# Mutating a minibinder against FlhD

The target is the flagellar transcriptional regulator FlhD from Paraburkholderia.

Target sequence: MSNDEDLLDEISDWNRTYLRLAQRLILEDRRNGTSIFGFSDEMTTLIGELTPSQIDALATSVELVCQLHTGPASIFASILH

Starting binder sequence: MKREDLERILRALKRLLRRFEEGGPGAVEEVRRVLEEAARETGSPEFYLAYRIFKKASGDRKLARRLLRSIIRYLSALIVLAD

The predicted pose of the binder on its target:
Amino acid sequence: MSNDEDLLDEISDWNRTYLRLAQRLILEDRRNGTSIFGFSDEMTTLIGELTPSQIDALATSVELVCQLHTGPASIFASILH
Amino acid sequence: MKREDLERILRALKRLLRRFEEGGPGAVEEVRRVLEEAARETGSPEFYLAYRIFKKASGDRKLARRLLRSIIRYLSALIVLAD
Repeated sequence: MSNDEDLLDEISDWNRTYLRLAQRLILEDRRNGTSIFGFSDEMTTLIGELTPSQIDALATSVELVCQLHTGPASIFASILH
Repeated sequence: MKREDLERILRALKRLLRRFEEGGPGAVEEVRRVLEEAARETGSPEFYLAYRIFKKASGDRKLARRLLRSIIRYLSALIVLAD
């Protein structure tokens, strides 16, 4: 049970690290969103526009960043409100 | 960290992902070993984090696969950034 809490915290740290790098590469060239990360156009736009506090919120609301590639961007946009 | 080192690690992890998805024995243990070595060689906090998460997730095959795919994409992004 405590291992589950540690794992969730560590996954959030990983999600944050992943999202920060993804945003950086998307802002350099939005084609990186699809070619490197496999994001839809909508998700690429969403990730590129995140503020630091929005990245933190998304990182703790998503168990694994790989779910970002299969979900519609509208689901993740509602989490940020 | 040098691009060549990142590319070597990336190739190893991609090979292991294919073996992992095919149900090959020992794939999980090999991934742990590669991540640990990568963390030690690079001194990178991010690879130590990836290693710890993967070690804890290794009993959940679906979680481990999703994590491994995310690590591979992260590493691919680092290689692009190193250019």

All structures and binding outcomes here are computational predictions, with no experimental measurements behind them.

## Trial 1: K56F

Q: Binder Lys56 lies against target Leu7 and forms a salt bridge with target Glu10. What does K56F do?

A: Predicted binding is far weaker, so the starting design stays. No reliable binding pose emerges. Phenylalanine is bulky and uncharged, and losing the salt bridge is a plausible cause.

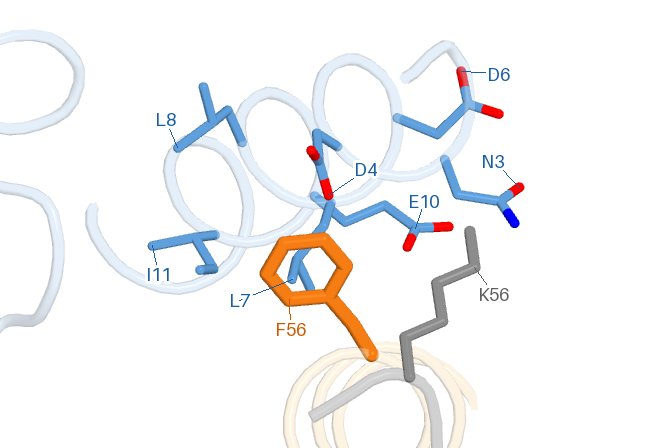
K56F laid onto the earlier pose near target Leu7 and Glu10, with the old side chain gray, the new one orange and target residues blue. Here and below, any dashes link polar atoms that lie close in one sampled model; a bond that most other predictions lack is treated as absent in the text.

## Trial 2: K56Q

Q: K56Q puts a neutral, polar residue in place of the same lysine beside target Leu7 and Glu10. How does it fare?

A: Predicted affinity falls sharply, and the mutation is dropped. The binder's placement is again uncertain. Two very different neutral replacements both do badly, which suggests that the positive charge facing Glu10 matters.

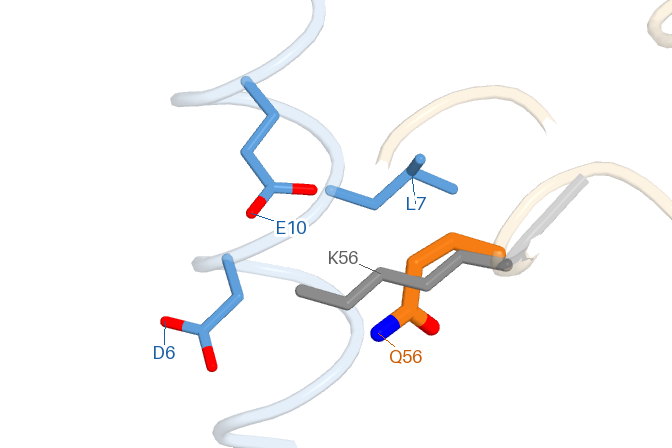
K56Q beside target Asp6, Leu7 and Glu10.

## Trial 3: L67M

Q: Binder Leu67 only grazes target Trp14. What follows from L67M?

A: The modelled interface improves, making this the best design so far. Met67 packs against Trp14, although binder Ile53 loses touch with target Leu7. The longer, flexible methionine probably reaches the indole ring more easily than branched leucine.

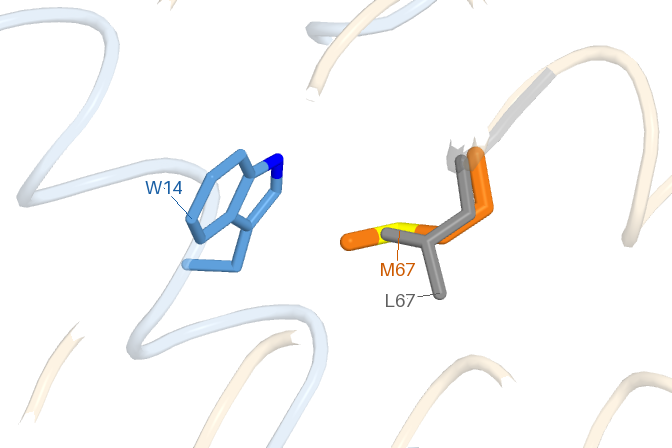
L67M next to target Trp14.

## Trial 4: A77I

Q: Binder Ala77 sits against target Leu21 and Phe37. What happens when A77I enlarges it?

A: The predicted effect is strongly negative, and alanine stays. The complex cannot be modelled with confidence. Isoleucine suits these hydrophobic neighbours chemically, so the likely problem is a lack of room.

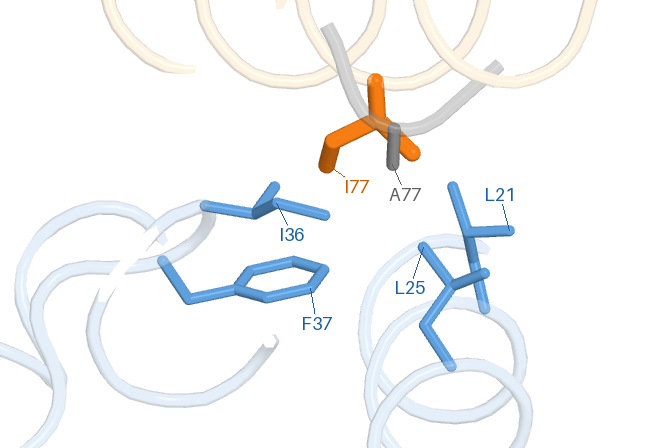
A77I among target Leu21, Leu25, Ile36 and Phe37.

## Trial 5: E46D

Q: Binder Glu46 makes only glancing contact with target Trp14 and Thr17. Does shortening it with E46D matter?

A: Predicted affinity rises, and E46D is carried forward with L67M. Asp46 touches the same two residues just as lightly, while binder Val80 gains a contact with target Leu25 some distance away. The local contacts do not explain the gain.

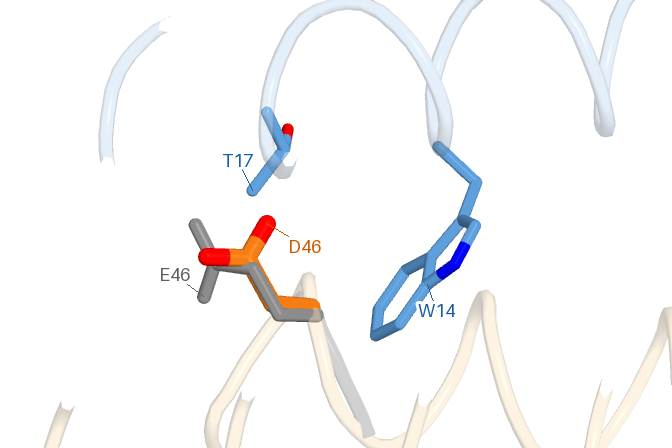
E46D near target Trp14 and Thr17.

## Trial 6: D46Y+A50K+Y74F

Q: In the binder, Asp46 skims target Trp14 and Thr17, Ala50 rests on Trp14, and Tyr74 meets Trp14 and target Leu21. How does D46Y+A50K+Y74F compare?

A: It is far inferior by the score and is discarded. No dependable pose is found. A long, charged lysine in alanine's place against Trp14 is a reasonable suspect, but this trial cannot separate the three mutations.

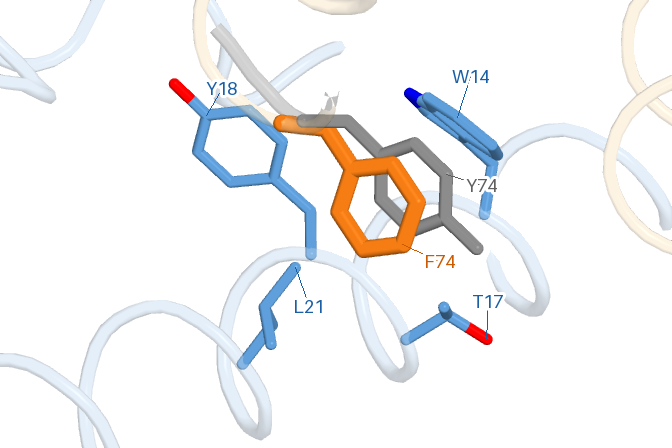
Y74F laid onto the earlier pose, with target Trp14, Thr17, Tyr18 and Leu21.

## Trial 7: A50D

Q: What does A50D do by itself, replacing the binder alanine that rests on target Trp14?

A: Predicted binding is much weaker, so Ala50 remains. The binding arrangement becomes uncertain. Burying a carboxylate against the indole would mean stripping away its water, and this position probably needs something small and nonpolar, a reading that also fits trial 6.

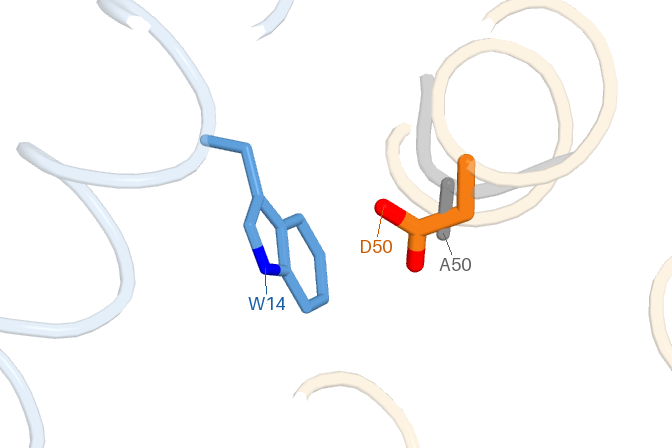
A50D laid onto the earlier pose beside target Trp14.

## Trial 8: R66L+R73Q+Y74F

Q: Binder Arg66 touches target Cys66 and Gln67. Binder Arg73 contacts target Tyr18, Phe37 and His69 and hydrogen-bonds to the Phe37 backbone, while binder Tyr74 meets target Trp14 and Leu21. What comes of R66L+R73Q+Y74F?

A: The modelled interface improves, and all three mutations join the best design so far. Leu66 keeps the Gln67 contact. Gln73 still lies against Tyr18 and Phe37, retains the backbone bond and adds a hydrogen bond to Tyr18. Phe74 contacts target Thr17 as well as Trp14 and Leu21. Nearby, binder Ser76 and Val80 pick up target Ile36 and Asn32, respectively. The added hydrogen bond and a more hydrophobic face may both help, but no single mutation can be credited.

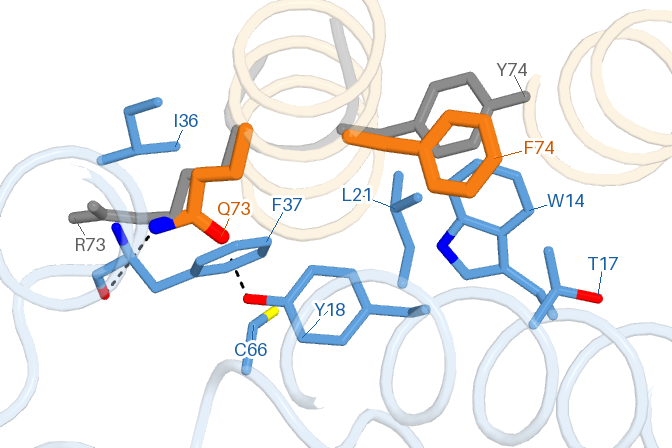
R73Q+Y74F with target Trp14, Thr17, Tyr18, Leu21 and Phe37.

## Trial 9: L63R+S76A+L81F

Q: Binder Leu63 touches target Leu64, binder Ser76 touches target Ile36, and binder Leu81 lies among target Leu21, Arg24, Leu25 and Glu28. What is the effect of L63R+S76A+L81F?

A: Predicted affinity falls steeply, and none is kept. Arg63 trades the Leu64 contact for a salt bridge with target Glu63, Ala76 hardly reaches Ile36, and Phe81 keeps leucine's partners. Binder Val80 loses target Asn32. The salt bridge may not repay the lost packing, though the individual effects are unresolved.

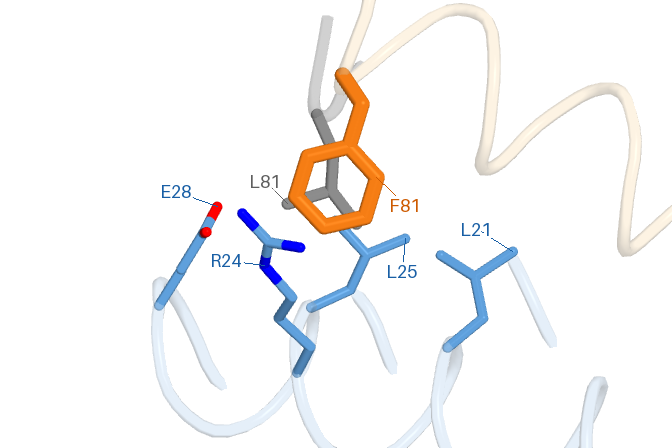
L81F among target Leu21, Arg24, Leu25 and Glu28.

## Trial 10: K56D+S70G+L81I

Q: Binder Lys56 contacts target Leu7 and pairs with Glu10. Binder Ser70 hydrogen-bonds to target Trp14 and touches target Tyr18 and Cys66, while binder Leu81 meets target Leu21, Arg24, Leu25 and Glu28. How does K56D+S70G+L81I fare?

A: The modelled interface deteriorates badly, and the set is dropped. Asp56 puts a negative charge near Glu10, Gly70 loses the hydrogen bond, and Ile81 misses Glu28. Binder Ser76 and Val80 also lose contacts. Charge repulsion would fit the earlier Lys56 trials, and glycine may also loosen its helix.

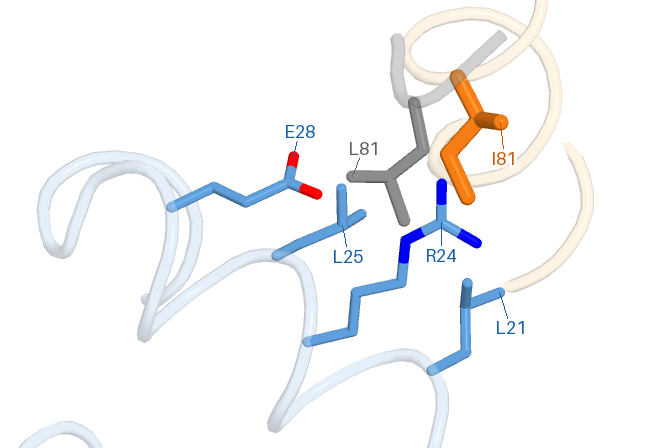
L81I with target Leu21, Arg24, Leu25 and Glu28.

## Trial 11: L81K

Q: Binder Leu81 has both nonpolar target neighbours, Leu21 and Leu25, and charged ones, Arg24 and Glu28. What does L81K do?

A: The predicted effect is negative, so leucine stays. Lys81 ends up near the like charge of Arg24, and binder Ser76 and Val80 lose target Ile36 and Asn32. Repulsion and poorer hydrophobic packing probably both contribute.

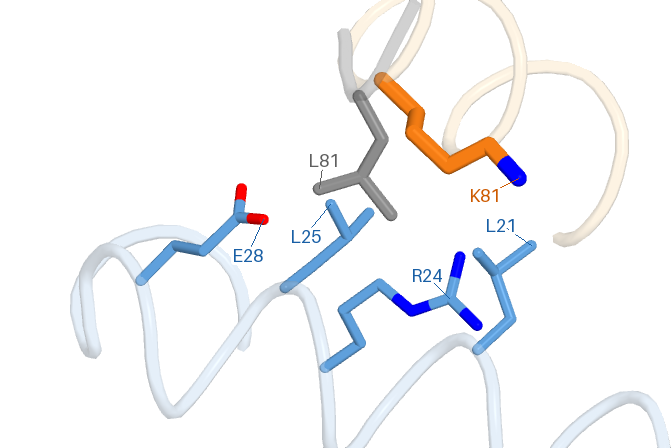
L81K near target Leu21, Arg24, Leu25 and Glu28.

## Trial 12: I53V

Q: Binder Ile53 lies against target Glu10, Ile11 and Trp14. What happens when I53V trims it by one carbon?

A: Predicted binding is about the same, and the best design so far keeps isoleucine. Val53 retains only the Glu10 contact, suggesting that reaching Ile11 and Trp14 from here adds little.

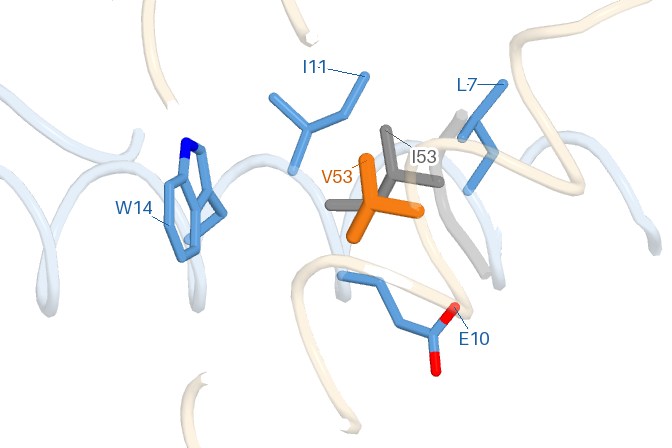
I53V beside target Leu7, Glu10, Ile11 and Trp14.

## Trial 13: S70T

Q: Binder Ser70 hydrogen-bonds to target Trp14 and sits against target Tyr18 and Cys66. How does adding a methyl group through S70T turn out?

A: The variant is inferior by the score and is set aside. Thr70 touches all three residues but lacks the hydrogen bond, and binder Leu66 and Val80 lose target Gln67 and Asn32. In a tight space, the methyl may turn the hydroxyl away from the indole.

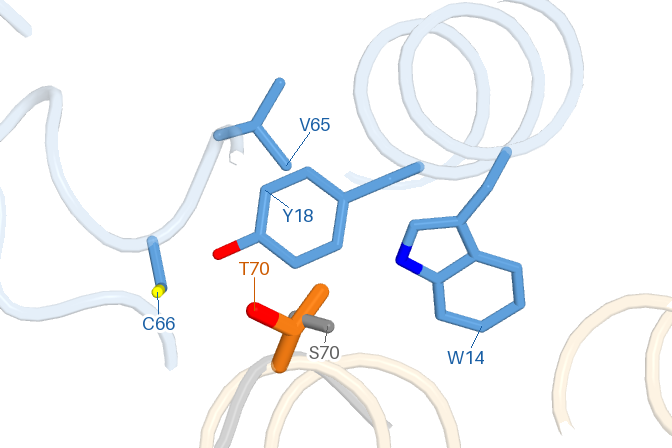
S70T among target Trp14, Tyr18, Val65 and Cys66.

## Trial 14: Q73M

Q: Binder Gln73 lies against target Tyr18 and Phe37, hydrogen-bonding to the former and to the backbone of the latter. What does Q73M change?

A: Predicted affinity falls, so glutamine is retained. Met73 touches only Tyr18 and makes neither bond, while binder Ser70, Ser76 and Val80 also shed contacts. Methionine is similar in size, which points to the amide as the useful feature.

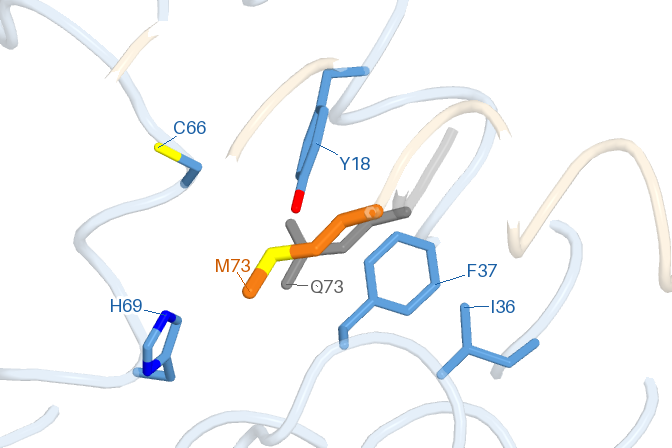
Q73M with target Tyr18, Ile36 and Phe37.

## Trial 15: R69T+L78E+L81F

Q: Binder Arg69 brushes target His69, binder Leu78 rests on target Leu21, and binder Leu81 contacts target Leu21, Arg24, Leu25 and Glu28. Where does R69T+L78E+L81F lead?

A: The predicted effect is roughly neutral, and the set is not adopted. Thr69 has no consistent partner, Glu78 and Phe81 keep their predecessors' contacts, and binder Val80 loses target Asn32. Phenylalanine seems tolerable at 81, which shifts suspicion in trial 9 toward L63R or S76A.

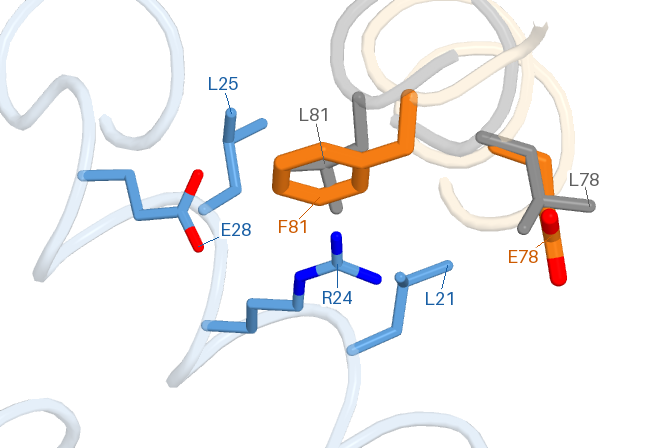
L78E+L81F beside target Leu21, Arg24, Leu25 and Glu28.

## Trial 16: L49N+I53Q+L81D

Q: Binder Leu49 covers target Glu10, Asp13 and Trp14, and binder Ile53 meets target Glu10, Ile11 and Trp14. Binder Leu81 occupies the patch around target Leu25. What results from L49N+I53Q+L81D?

A: Predicted binding is far weaker, and all three are discarded. There is no trustworthy pose to inspect. Making three hydrophobic residues polar probably removes too much packing, though each mutation's share is unknown.

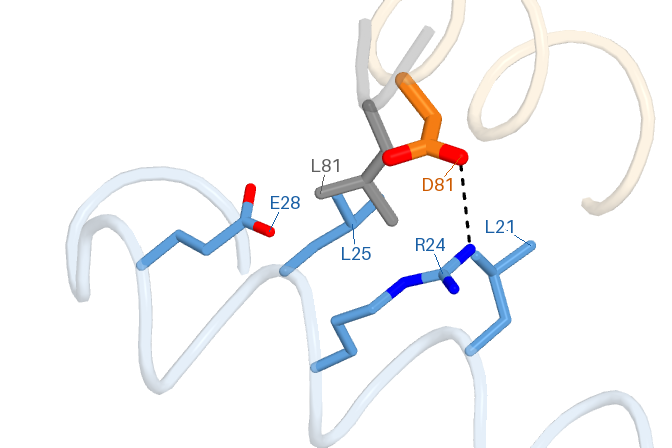
L81D with target Leu21, Arg24, Leu25 and Glu28.

## Trial 17: L66A

Q: Binder Leu66 touches target Gln67. What happens when L66A cuts it back?

A: Predicted affinity is essentially unchanged, and Leu66 stays. Ala66 contacts target Leu64 instead, so a large side chain appears unnecessary here.

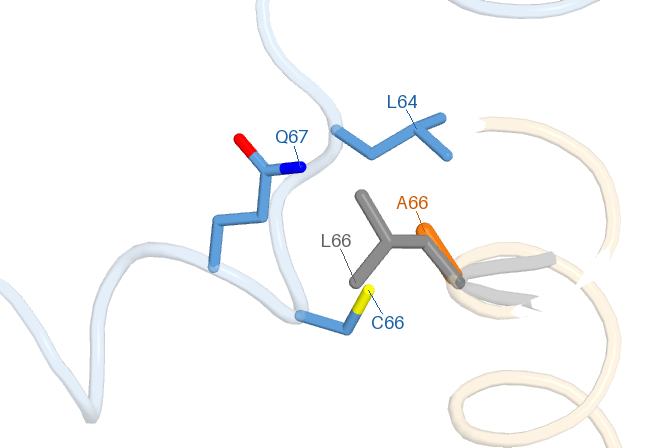
L66A near target Leu64, Cys66 and Gln67.

## Trial 18: L66F+I71T+L78V

Q: Binder Leu66, Ile71 and Leu78 touch target Gln67, Trp14 and Leu21, respectively. How does L66F+I71T+L78V compare?

A: It is about level by the score and is not carried forward. Phe66 reaches target Trp14 and Val65, while Thr71 and Val78 nearly lose their partners. Contacts also shift at binder Leu63, Ser70 and Gln73. Gains and losses may cancel.

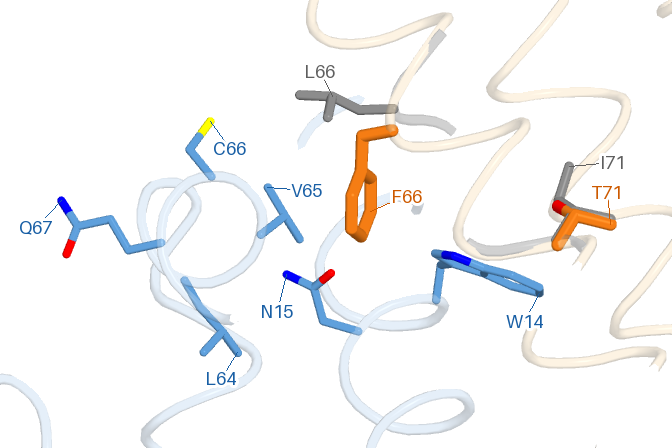
L66F+I71T with target Trp14, Val65 and Gln67.

## Trial 19: L66K+S70L+I71L

Q: Binder Leu66 meets target Gln67, and binder Ile71 meets target Trp14. Binder Ser70 hydrogen-bonds to Trp14 beside target Tyr18 and Cys66. What does L66K+S70L+I71L do?

A: The predicted effect is strongly negative, and the set is rejected. The binder cannot be placed reliably. Leucine at 70 has no hydroxyl and may crowd the site, consistent with S70T, but the other mutations could contribute.

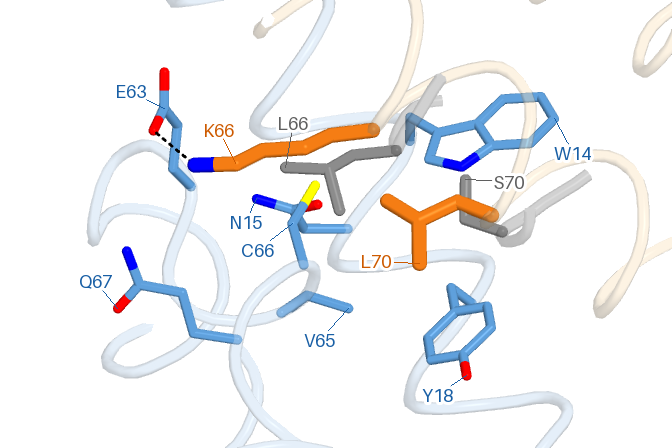
L66K+S70L among target Trp14, Tyr18, Cys66 and Gln67.

## The overall best design

The design from trial 8 is the best overall. It carries E46D+R66L+L67M+R73Q+Y74F, its interface is modelled with confidence, and its predicted binding is far stronger than that of the starting design.

Final binder sequence: MKREDLERILRALKRLLRRFEEGGPGAVEEVRRVLEEAARETGSPDFYLAYRIFKKASGDRKLARLMLRSIIQFLSALIVLAD

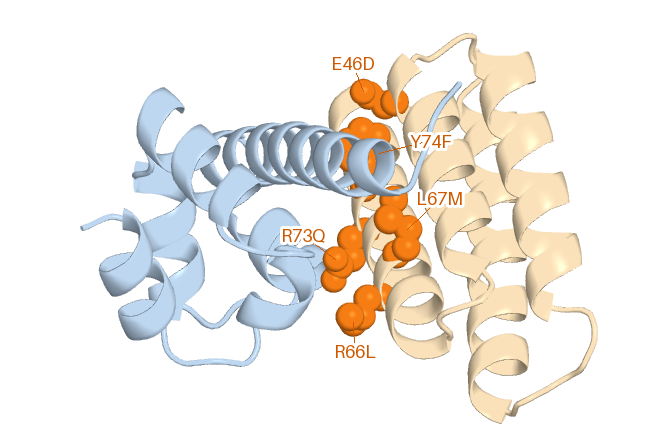
The final complex, with the target pale blue, the binder pale orange and side chains that differ from the start as orange spheres.

## What FlhD wants from a binder

The predictions favor a largely hydrophobic face, formed by the binder's third and fourth helices, over target Trp14, Tyr18 and Leu21. Binder Leu49, Met67 and Phe74 help enclose Trp14, and a nonpolar residue such as binder Leu81 suits the patch around target Leu25. Binder positions 50 and 77 appear to need small side chains such as alanine.

They also favor precisely placed polar groups: binder Lys56 opposite target Glu10, binder Ser70 bonded to target Trp14, and binder Gln73 bonded to target Tyr18 and the Phe37 backbone. Aspartate is preferred to glutamate at binder position 46 for unclear reasons, while positions 66 and 78 seem permissive and 53 accepts valine.

By these predictions, the binder changes to avoid are removing the positive charge at 56, placing charge at 50 or 81, adding bulk at 77, and giving up the hydrogen bonds at 70 and 73.